Scientist: A leucine near the end of a helix stands out on this target, a CsbD-like domain-containing protein from Streptococcaceae. The binder is an antibody Fv.

Target: MSEEKFNAKRDQVSGKIKETVGHLTDDKSLEAEGKAEHAKGKIAEVIDEAKDSIKGFVDHLSGKDKKE

Starting Fv: VH: QITLKESGPTLVKPTQTLTLTCTVSGFSLTSYFVNWIRQPPGKALEWLGVISTNGKTLYNAAFMSRLTITKDNSKNQVVLTMNNMDPVDTATYYCARPISRNTFGILLYWGQGTLVTVSS VL: DIQMTQSPSSLSASVGDRVTITCKASQDIIYNLAWYQQKPGKAPKLLIYDASTRATGVPDRFSGSGYGTDFTFTISSLQPEDIATYFCQQFTDTNPTFGQGTKLEIK

Structure prediction before any mutation:
Amino acid sequence: MSEEKFNAKRDQVSGKIKETVGHLTDDKSLEAEGKAEHAKGKIAEVIDEAKDSIKGFVDHLSGKDKKE
Amino acid sequence: QITLKESGPTLVKPTQTLTLTCTVSGFSLTSYFVNWIRQPPGKALEWLGVISTNGKTLYNAAFMSRLTITKDNSKNQVVLTMNNMDPVDTATYYCARPISRNTFGILLYWGQGTLVTVSS
Amino acid sequence: DIQMTQSPSSLSASVGDRVTITCKASQDIIYNLAWYQQKPGKAPKLLIYDASTRATGVPDRFSGSGYGTDFTFTISSLQPEDIATYFCQQFTDTNPTFGQGTKLEIK
Repeated sequence: MSEEKFNAKRDQVSGKIKETVGHLTDDKSLEAEGKAEHAKGKIAEVIDEAKDSIKGFVDHLSGKDKKE
Repeated sequence: QITLKESGPTLVKPTQTLTLTCTVSGFSLTSYFVNWIRQPPGKALEWLGVISTNGKTLYNAAFMSRLTITKDNSKNQVVLTMNNMDPVDTATYYCARPISRNTFGILLYWGQGTLVTVSS
Repeated sequence: DIQMTQSPSSLSASVGDRVTITCKASQDIIYNLAWYQQKPGKAPKLLIYDASTRATGVPDRFSGSGYGTDFTFTISSLQPEDIATYFCQQFTDTNPTFGQGTKLEIK
């Protein structure tokens, strides 16, 4: 697992936990922090997936992909 | 000494409402969440829900239509109410306190549990 | 919901043996995993949390490792009092879930 993928997943998990505890305790600051952290992790995951798709396309154009 | 103890009926009939009381000692219900968990005979533990320090609740979606958790901070009591009991709800019921104030999982202190049998 | 698949479902070992139990999560839970011991007729006892941290008072022979989806619980030298069922539990979302358990017996 790449450092970026690990950090993205960690932020999603940590953010969801903070959001839930913040909601349960009426801590609006913690709840907002959790929502922001979850969103940050989700955005980073989407960016990382886009990088993989761009690399696959570039590899295809350069003839690196094997086809049957 | 931190303790939790479940009390209530051990036998209920199908369709009846179960009410269990968790009595706590050694900590304040204003400082820690309290969870309810059950274990059907020979099966995995199932998390039912949690009540927070200020009385807000979060329930397992599978049970939320018939589950209510309430508490009385001054009596050190947390109450589980589960409507419309069915034989599949036969289980040992536990209340438990988390390891810290900042989580509702990671359950360090457990009551001894009470077996509730649902049958005609 | 995140499913926890635990293996083996039961095992038999001798005093002094090294015992290994595994737990697999249906999604990445990073290190948000706990291990519990449950003796017959008793409540679960927390042994390990955050995948590898021993709870206070838990003997050194109990250890945990792993991250992501694959986790391991180890008893380095089995003792007679370790007869129990062992469960993993994840806590990465709003519905903590448990493994079915591994029943450990002394032969």

How does the antibody meet that leucine?

Colleague: It surrounds Leu24 with H:Phe33, H:Ser52, H:Lys56 and H:Phe104, while L:Ile30 covers a second patch around Phe6 and Val13. H: and L: mark the heavy and light chains, target residues have no prefix, and numbering is sequential along each chain. Structures and outcomes alike are computed by a structure prediction model, not measured. Each mutant is compared with its parent, the best design so far.

Scientist: What happens with H:V50A and H:F104R?

Colleague: The model finds this mutant much less likely to bind. In the parent, H:Phe104 rests against Thr20 and Leu24, and H:Val50 grazes Leu24. The mutant has no reliable placement. A charge beside that leucine may be costly, but the two replacements aren't separated.

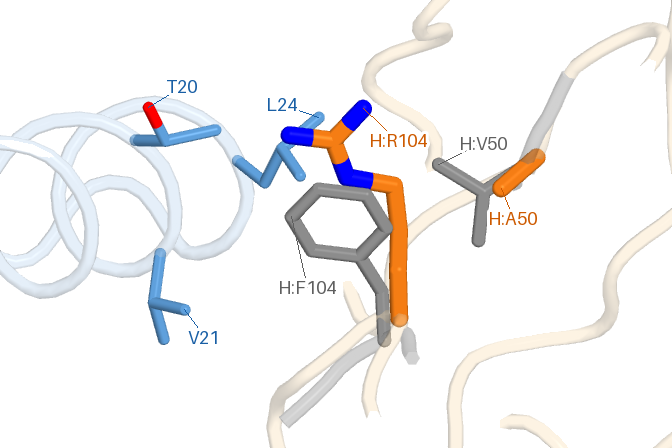
H:F104R and H:V50A are laid onto the parent's pose, with old side chains gray, new ones orange, and target Thr20, Val21 and Leu24 blue. In every panel, a dashed line is a polar contact in that particular model; only those that persist from model to model count as bonds in the text.

Scientist: And H:F33Y with L:I30W?

Colleague: Binding is predicted to be less likely. H:Phe33 lies against Leu24 and Thr25, and L:Ile30 against Phe6, Lys9, Arg10 and Val13. Both replacements add bulk, so crowding is plausible, though the new contacts are uncertain.

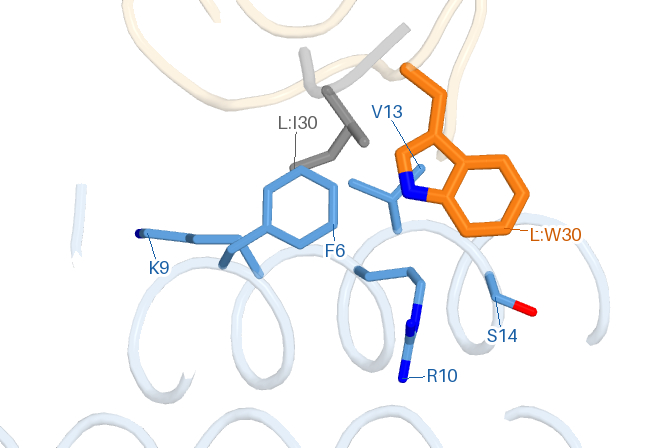
L:I30W is shown with target Phe6, Lys9, Arg10 and Val13.

Scientist: What about H:N102E with L:T92A?

Colleague: This one is more likely to bind, by the model, and becomes the parent. H:Glu102 only brushes Val21, as the asparagine does. L:Thr92 presses on Val13, whereas alanine just reaches Val13 and Ile17. Packing also falls away between H:Lys56 and Asp26 and between H:Phe104 and Thr20, so the contacts don't explain the gain.

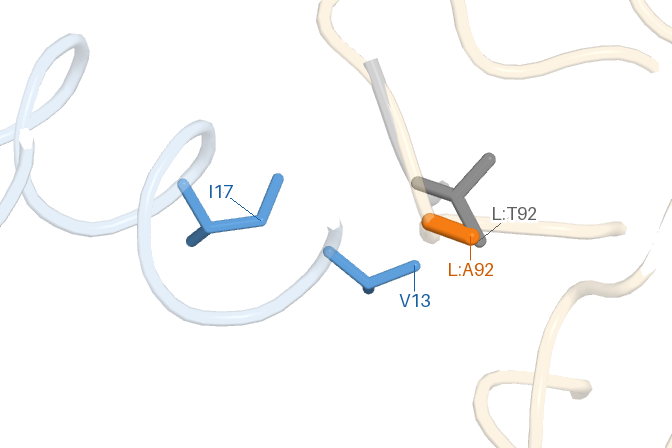
L:T92A appears beside target Val13 and Ile17.

Scientist: How do L:F91I and L:D93R fare?

Colleague: They make predicted binding far less likely, and no dependable pose emerges. Both original residues merely skim Ile17, which explains little. Losing the ring or reversing the charge might disturb CDR-L3.

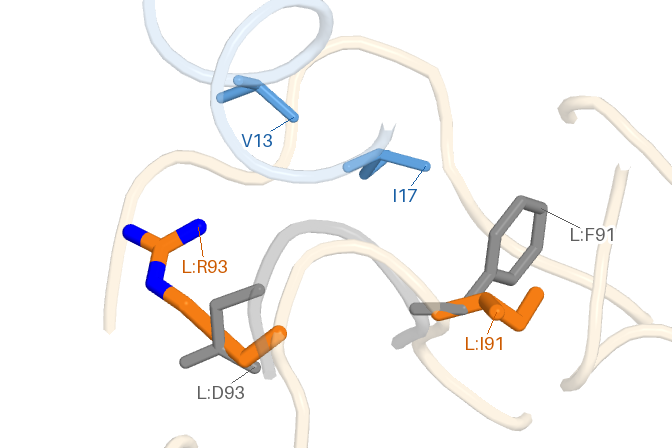
L:F91I and L:D93R are drawn near target Val13 and Ile17.

Scientist: And H:K56Q with L:A92I?

Colleague: Much less likely to bind, says the model. H:Lys56 hydrogen-bonds to the His23 backbone, lies along Leu24 and forms a salt bridge with Asp26. Neutral glutamine cannot keep that bridge, and isoleucine adds bulk near Val13 and Ile17. With the mutant's position unresolved, either could be responsible.

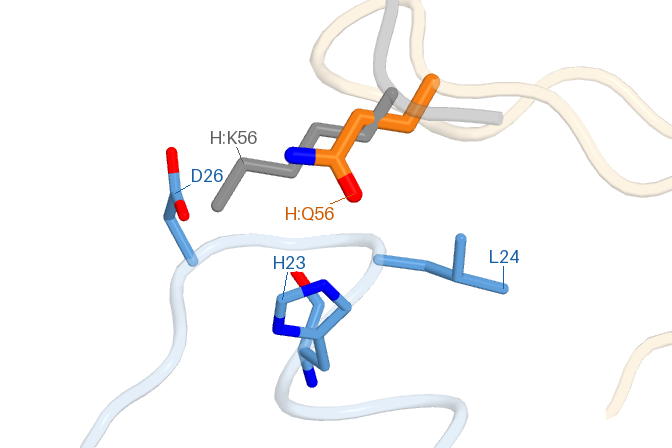
H:K56Q is shown with target His23, Leu24 and Asp26.

Scientist: What do H:T53R and H:K56G do?

Colleague: They lower the modelled likelihood of binding. H:Thr53 hardly reaches Thr25, while arginine forms a salt bridge with Asp27. Glycine gives up the lysine's contacts and only grazes Thr25. The antibody shifts: H:Phe33 moves from Leu24 and Thr25 to Val21 and Leu30, and H:Ser52 meets Thr25 but loses its bond to the Leu24 backbone. The new bridge apparently doesn't compensate.

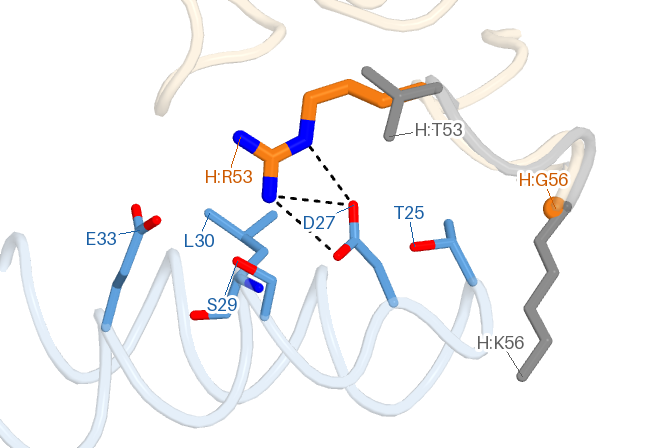
H:K56G and H:T53R appear near target Thr25, Asp27 and Leu30, with the parent laid onto the new pose.

Scientist: How about H:L58Y with L:I30W?

Colleague: The pair is computed to be far less likely to bind. In the parent, H:Leu58 contacts Leu24, and L:Ile30 meets Phe6, Lys9 and Arg10. Large rings may fit poorly at either spot, but there is no trustworthy structure to check.

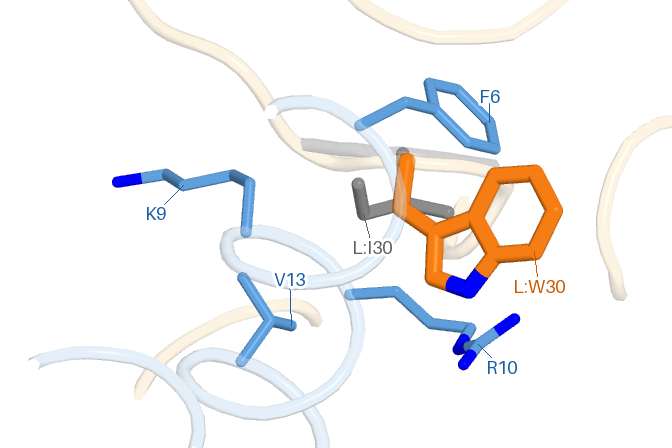
L:I30W is drawn among target Phe6, Lys9, Arg10 and Val13.

Scientist: And L:I30D with L:A92T?

Colleague: Binding becomes much less likely in the model, which cannot place the antibody reliably. Aspartate puts a charge where isoleucine lies against Phe6, Lys9 and Arg10, possibly spoiling nonpolar contact. The starting threonine also returns near Val13, so the blame can't be assigned.

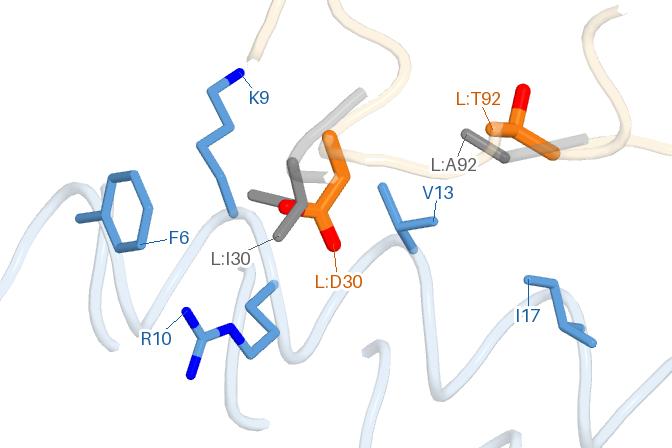
L:I30D and L:A92T are shown with target Phe6, Lys9, Arg10, Val13 and Ile17.

Scientist: What of L:D28E with L:I30Q?

Colleague: That mutant is predicted to be far less likely to bind. L:Asp28 sits against Met1 and Lys9, and glutamate lengthens it while keeping the charge. Glutamine brings a polar amide to the isoleucine's patch, which seems the greater disruption, though the new arrangement is unclear.

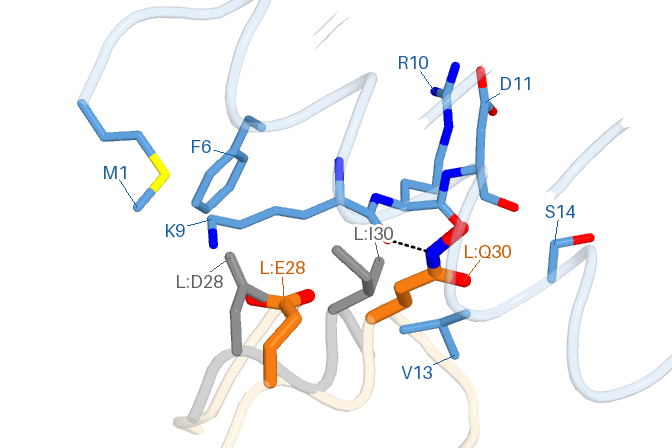
L:I30Q and L:D28E appear by target Met1, Phe6, Lys9, Arg10 and Val13.

Scientist: What does H:L58V do alone?

Colleague: It leaves the antibody much less likely to bind, by the model, with no settled pose. Valine is still hydrophobic, but it is shorter and branches closer to the backbone. Contact with Leu24 probably needs leucine's reach.

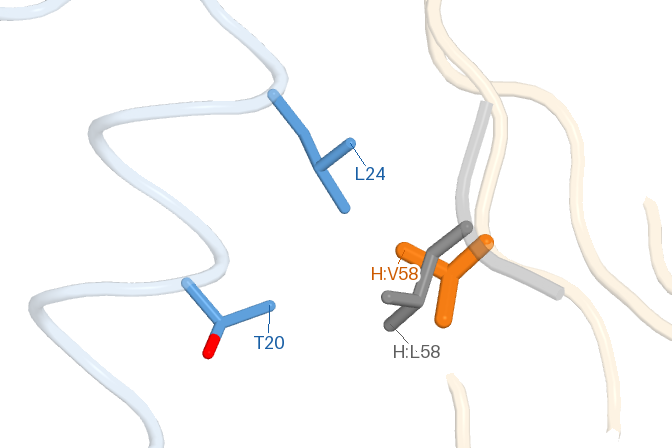
H:L58V is shown beside target Thr20 and Leu24.

Scientist: And H:N54T with L:F91Y?

Colleague: The model rates binding more likely, and both replacements carry forward. H:Asn54 contacts Thr25 and hydrogen-bonds to its backbone and to Asp26. Threonine bonds to the Leu24 backbone instead and nestles against Thr25 and Asp26, so its short reach may suit this helix end. L:Tyr91 skims Ile17 just as phenylalanine does, but could still contribute.

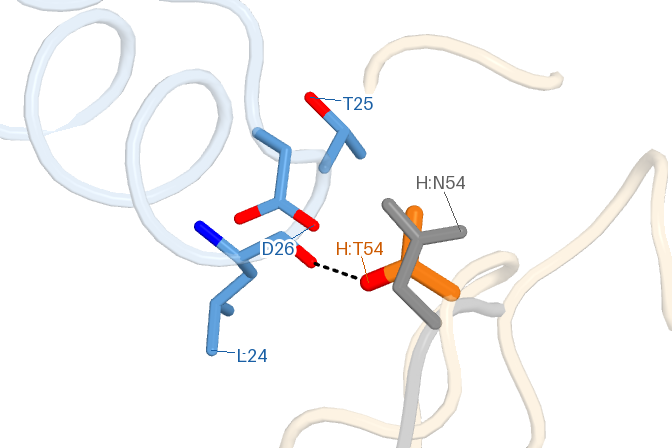
H:N54T is drawn with target Leu24, Thr25 and Asp26.

Scientist: What about L:I30D by itself?

Colleague: It is far less likely to bind, according to the prediction. Isoleucine touches Phe6, Lys9, Arg10 and Val13, while aspartate keeps only Arg10 and Val13. L:Ala92 also loses the hold on Val13 that it has in this parent. Despite its positive charges, the patch seems to act as a nonpolar surface, since lysine and arginine have long hydrocarbon stems.

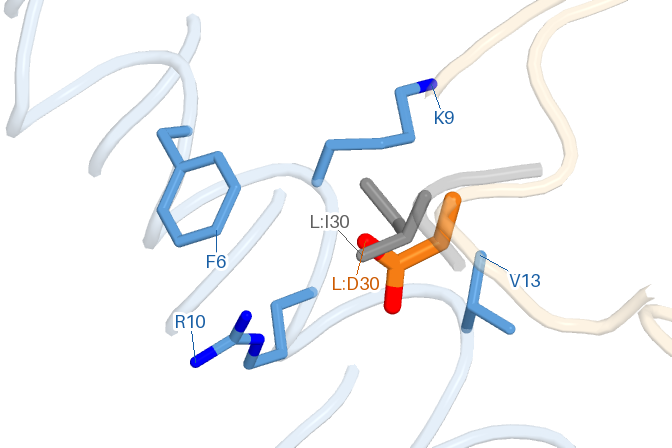
L:I30D appears among target Phe6, Lys9, Arg10 and Val13.

Scientist: How do L:Y31R and L:A92G compare?

Colleague: Less likely to bind than the parent, by the model. L:Tyr31 leans on Phe6, whereas arginine finds no consistent partner. L:Ala92 rests on Val13, whereas glycine only brushes Val13 and Ile17. Either loss of packing could matter.

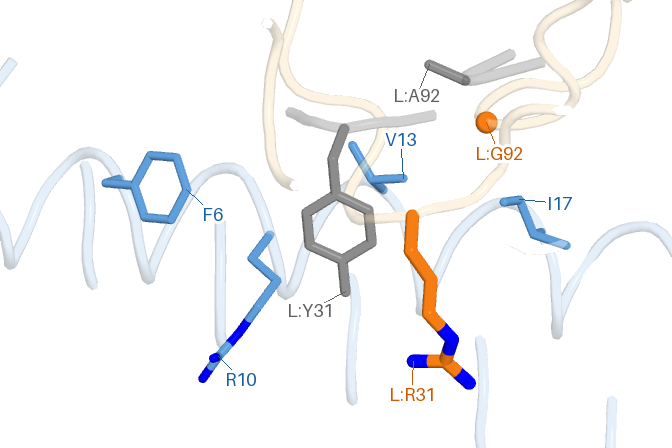
L:A92G and L:Y31R are shown with target Phe6, Arg10, Val13 and Ile17.

Scientist: And H:T54F?

Colleague: The computed likelihood of binding drops sharply. Phenylalanine has no hydroxyl to offer the Leu24 backbone, and its ring may crowd Thr25 and Asp26, although the mutant's geometry is too uncertain to show that.

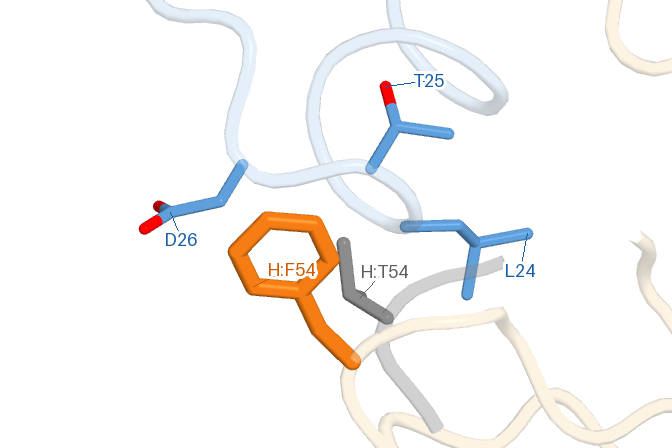
H:T54F is drawn beside target Leu24, Thr25 and Asp26.

Scientist: What happens with L:I30V?

Colleague: This mutant is predicted to be more likely to bind, and takes over as the parent. Valine keeps isoleucine's contacts with Phe6, Lys9, Arg10 and Val13, so those alone don't explain the gain. A smaller branched, nonpolar side chain may fit more comfortably.

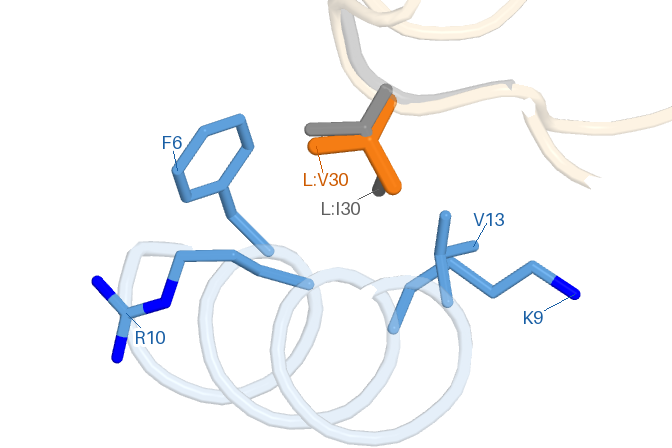
L:I30V is shown among target Phe6, Lys9, Arg10 and Val13.

Scientist: How about H:K56L with L:D93Y?

Colleague: The model considers it much less likely to bind. Leucine still meets Leu24 but lacks the lysine's bond to His23 and bridge to Asp26. H:Thr54 loses its packing against Asp26, though H:Phe104 regains Thr20. L:Tyr93 drops the aspartate's faint contact with Ile17. The lysine's charged tip looks important, but isn't tested alone.

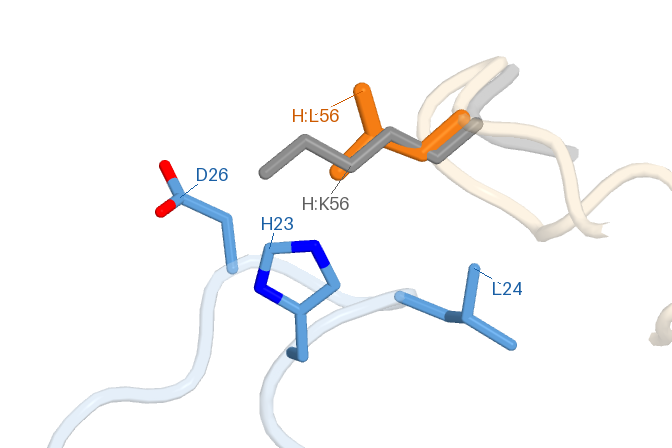
H:K56L appears with target His23, Leu24 and Asp26.

Scientist: And L:V30E?

Colleague: Predicted binding is far less likely, with no credible pose. Valine's contacts with Phe6, Lys9, Arg10 and Val13 presumably suit a carboxylate poorly, as the aspartate mutant also suggests.

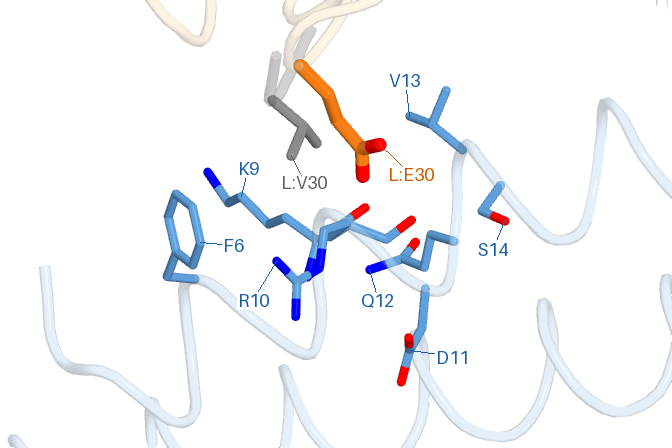
L:V30E is drawn near target Phe6, Lys9, Arg10 and Val13.

Scientist: What about H:E102F with L:D93K?

Colleague: By the model, it is less likely to bind. Phenylalanine only grazes Val21, like the glutamate, and lysine loses the aspartate's slight touch on Ile17. H:Phe104 gains contact with Leu24, so the contacts give no clear explanation.

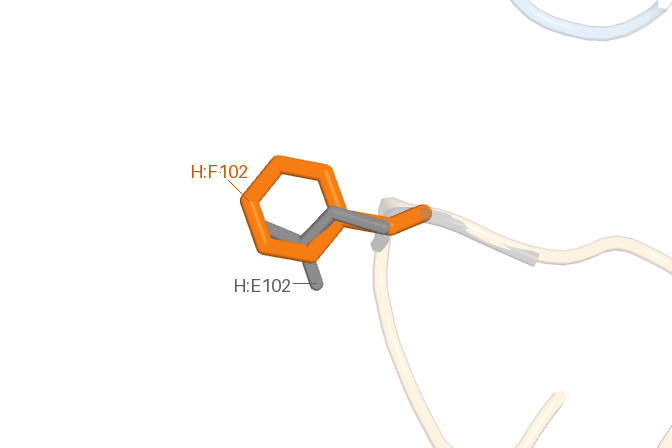
H:E102F is shown with no target residue close enough to draw.

Scientist: Which design comes out best overall?

Colleague: The one carrying H:N54T, H:N102E, L:I30V, L:F91Y and L:T92A. The model finds it much more likely to bind than the start, with moderate confidence in its interface.

Its sequence: VH: QITLKESGPTLVKPTQTLTLTCTVSGFSLTSYFVNWIRQPPGKALEWLGVISTTGKTLYNAAFMSRLTITKDNSKNQVVLTMNNMDPVDTATYYCARPISRETFGILLYWGQGTLVTVSS VL: DIQMTQSPSSLSASVGDRVTITCKASQDIVYNLAWYQQKPGKAPKLLIYDASTRATGVPDRFSGSGYGTDFTFTISSLQPEDIATYFCQQYADTNPTFGQGTKLEIK

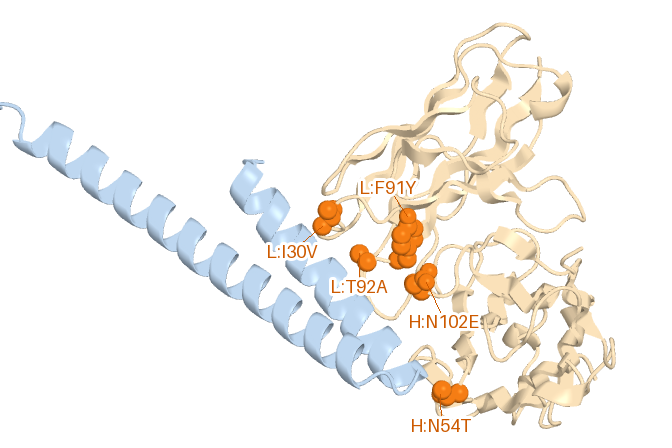
The whole final complex shows the target in pale blue, the binder in pale orange, and side chains that differ from the start as orange spheres.

Scientist: So what does this target want from a binder?

Colleague: The predictions favor a hold on two patches. Around Leu24, they favor nonpolar packing from H:Phe33 and H:Leu58, small hydroxyl side chains at H:Ser52 and H:Thr54 to bond with the target's backbone, and a long, positive H:Lys56 reaching His23 and Asp26. Shortening H:Leu58 to valine or putting phenylalanine at H:54 is strongly disfavored, and every pair that removes the lysine fares worse.

From Phe6 to Val13, they favor a compact, branched hydrophobe at L:30, with valine ahead of isoleucine. L:Tyr31 and the framework residue L:Tyr67 cover Phe6, L:Asp28 meets Lys9 and the small L:Ala92 meets Val13, while L:Thr94 touches Thr20 between the patches. The predictions argue against acids at L:30, despite the basic residues nearby. From paired replacements only, they also caution against tryptophan or glutamine there, and against replacing L:Asp93.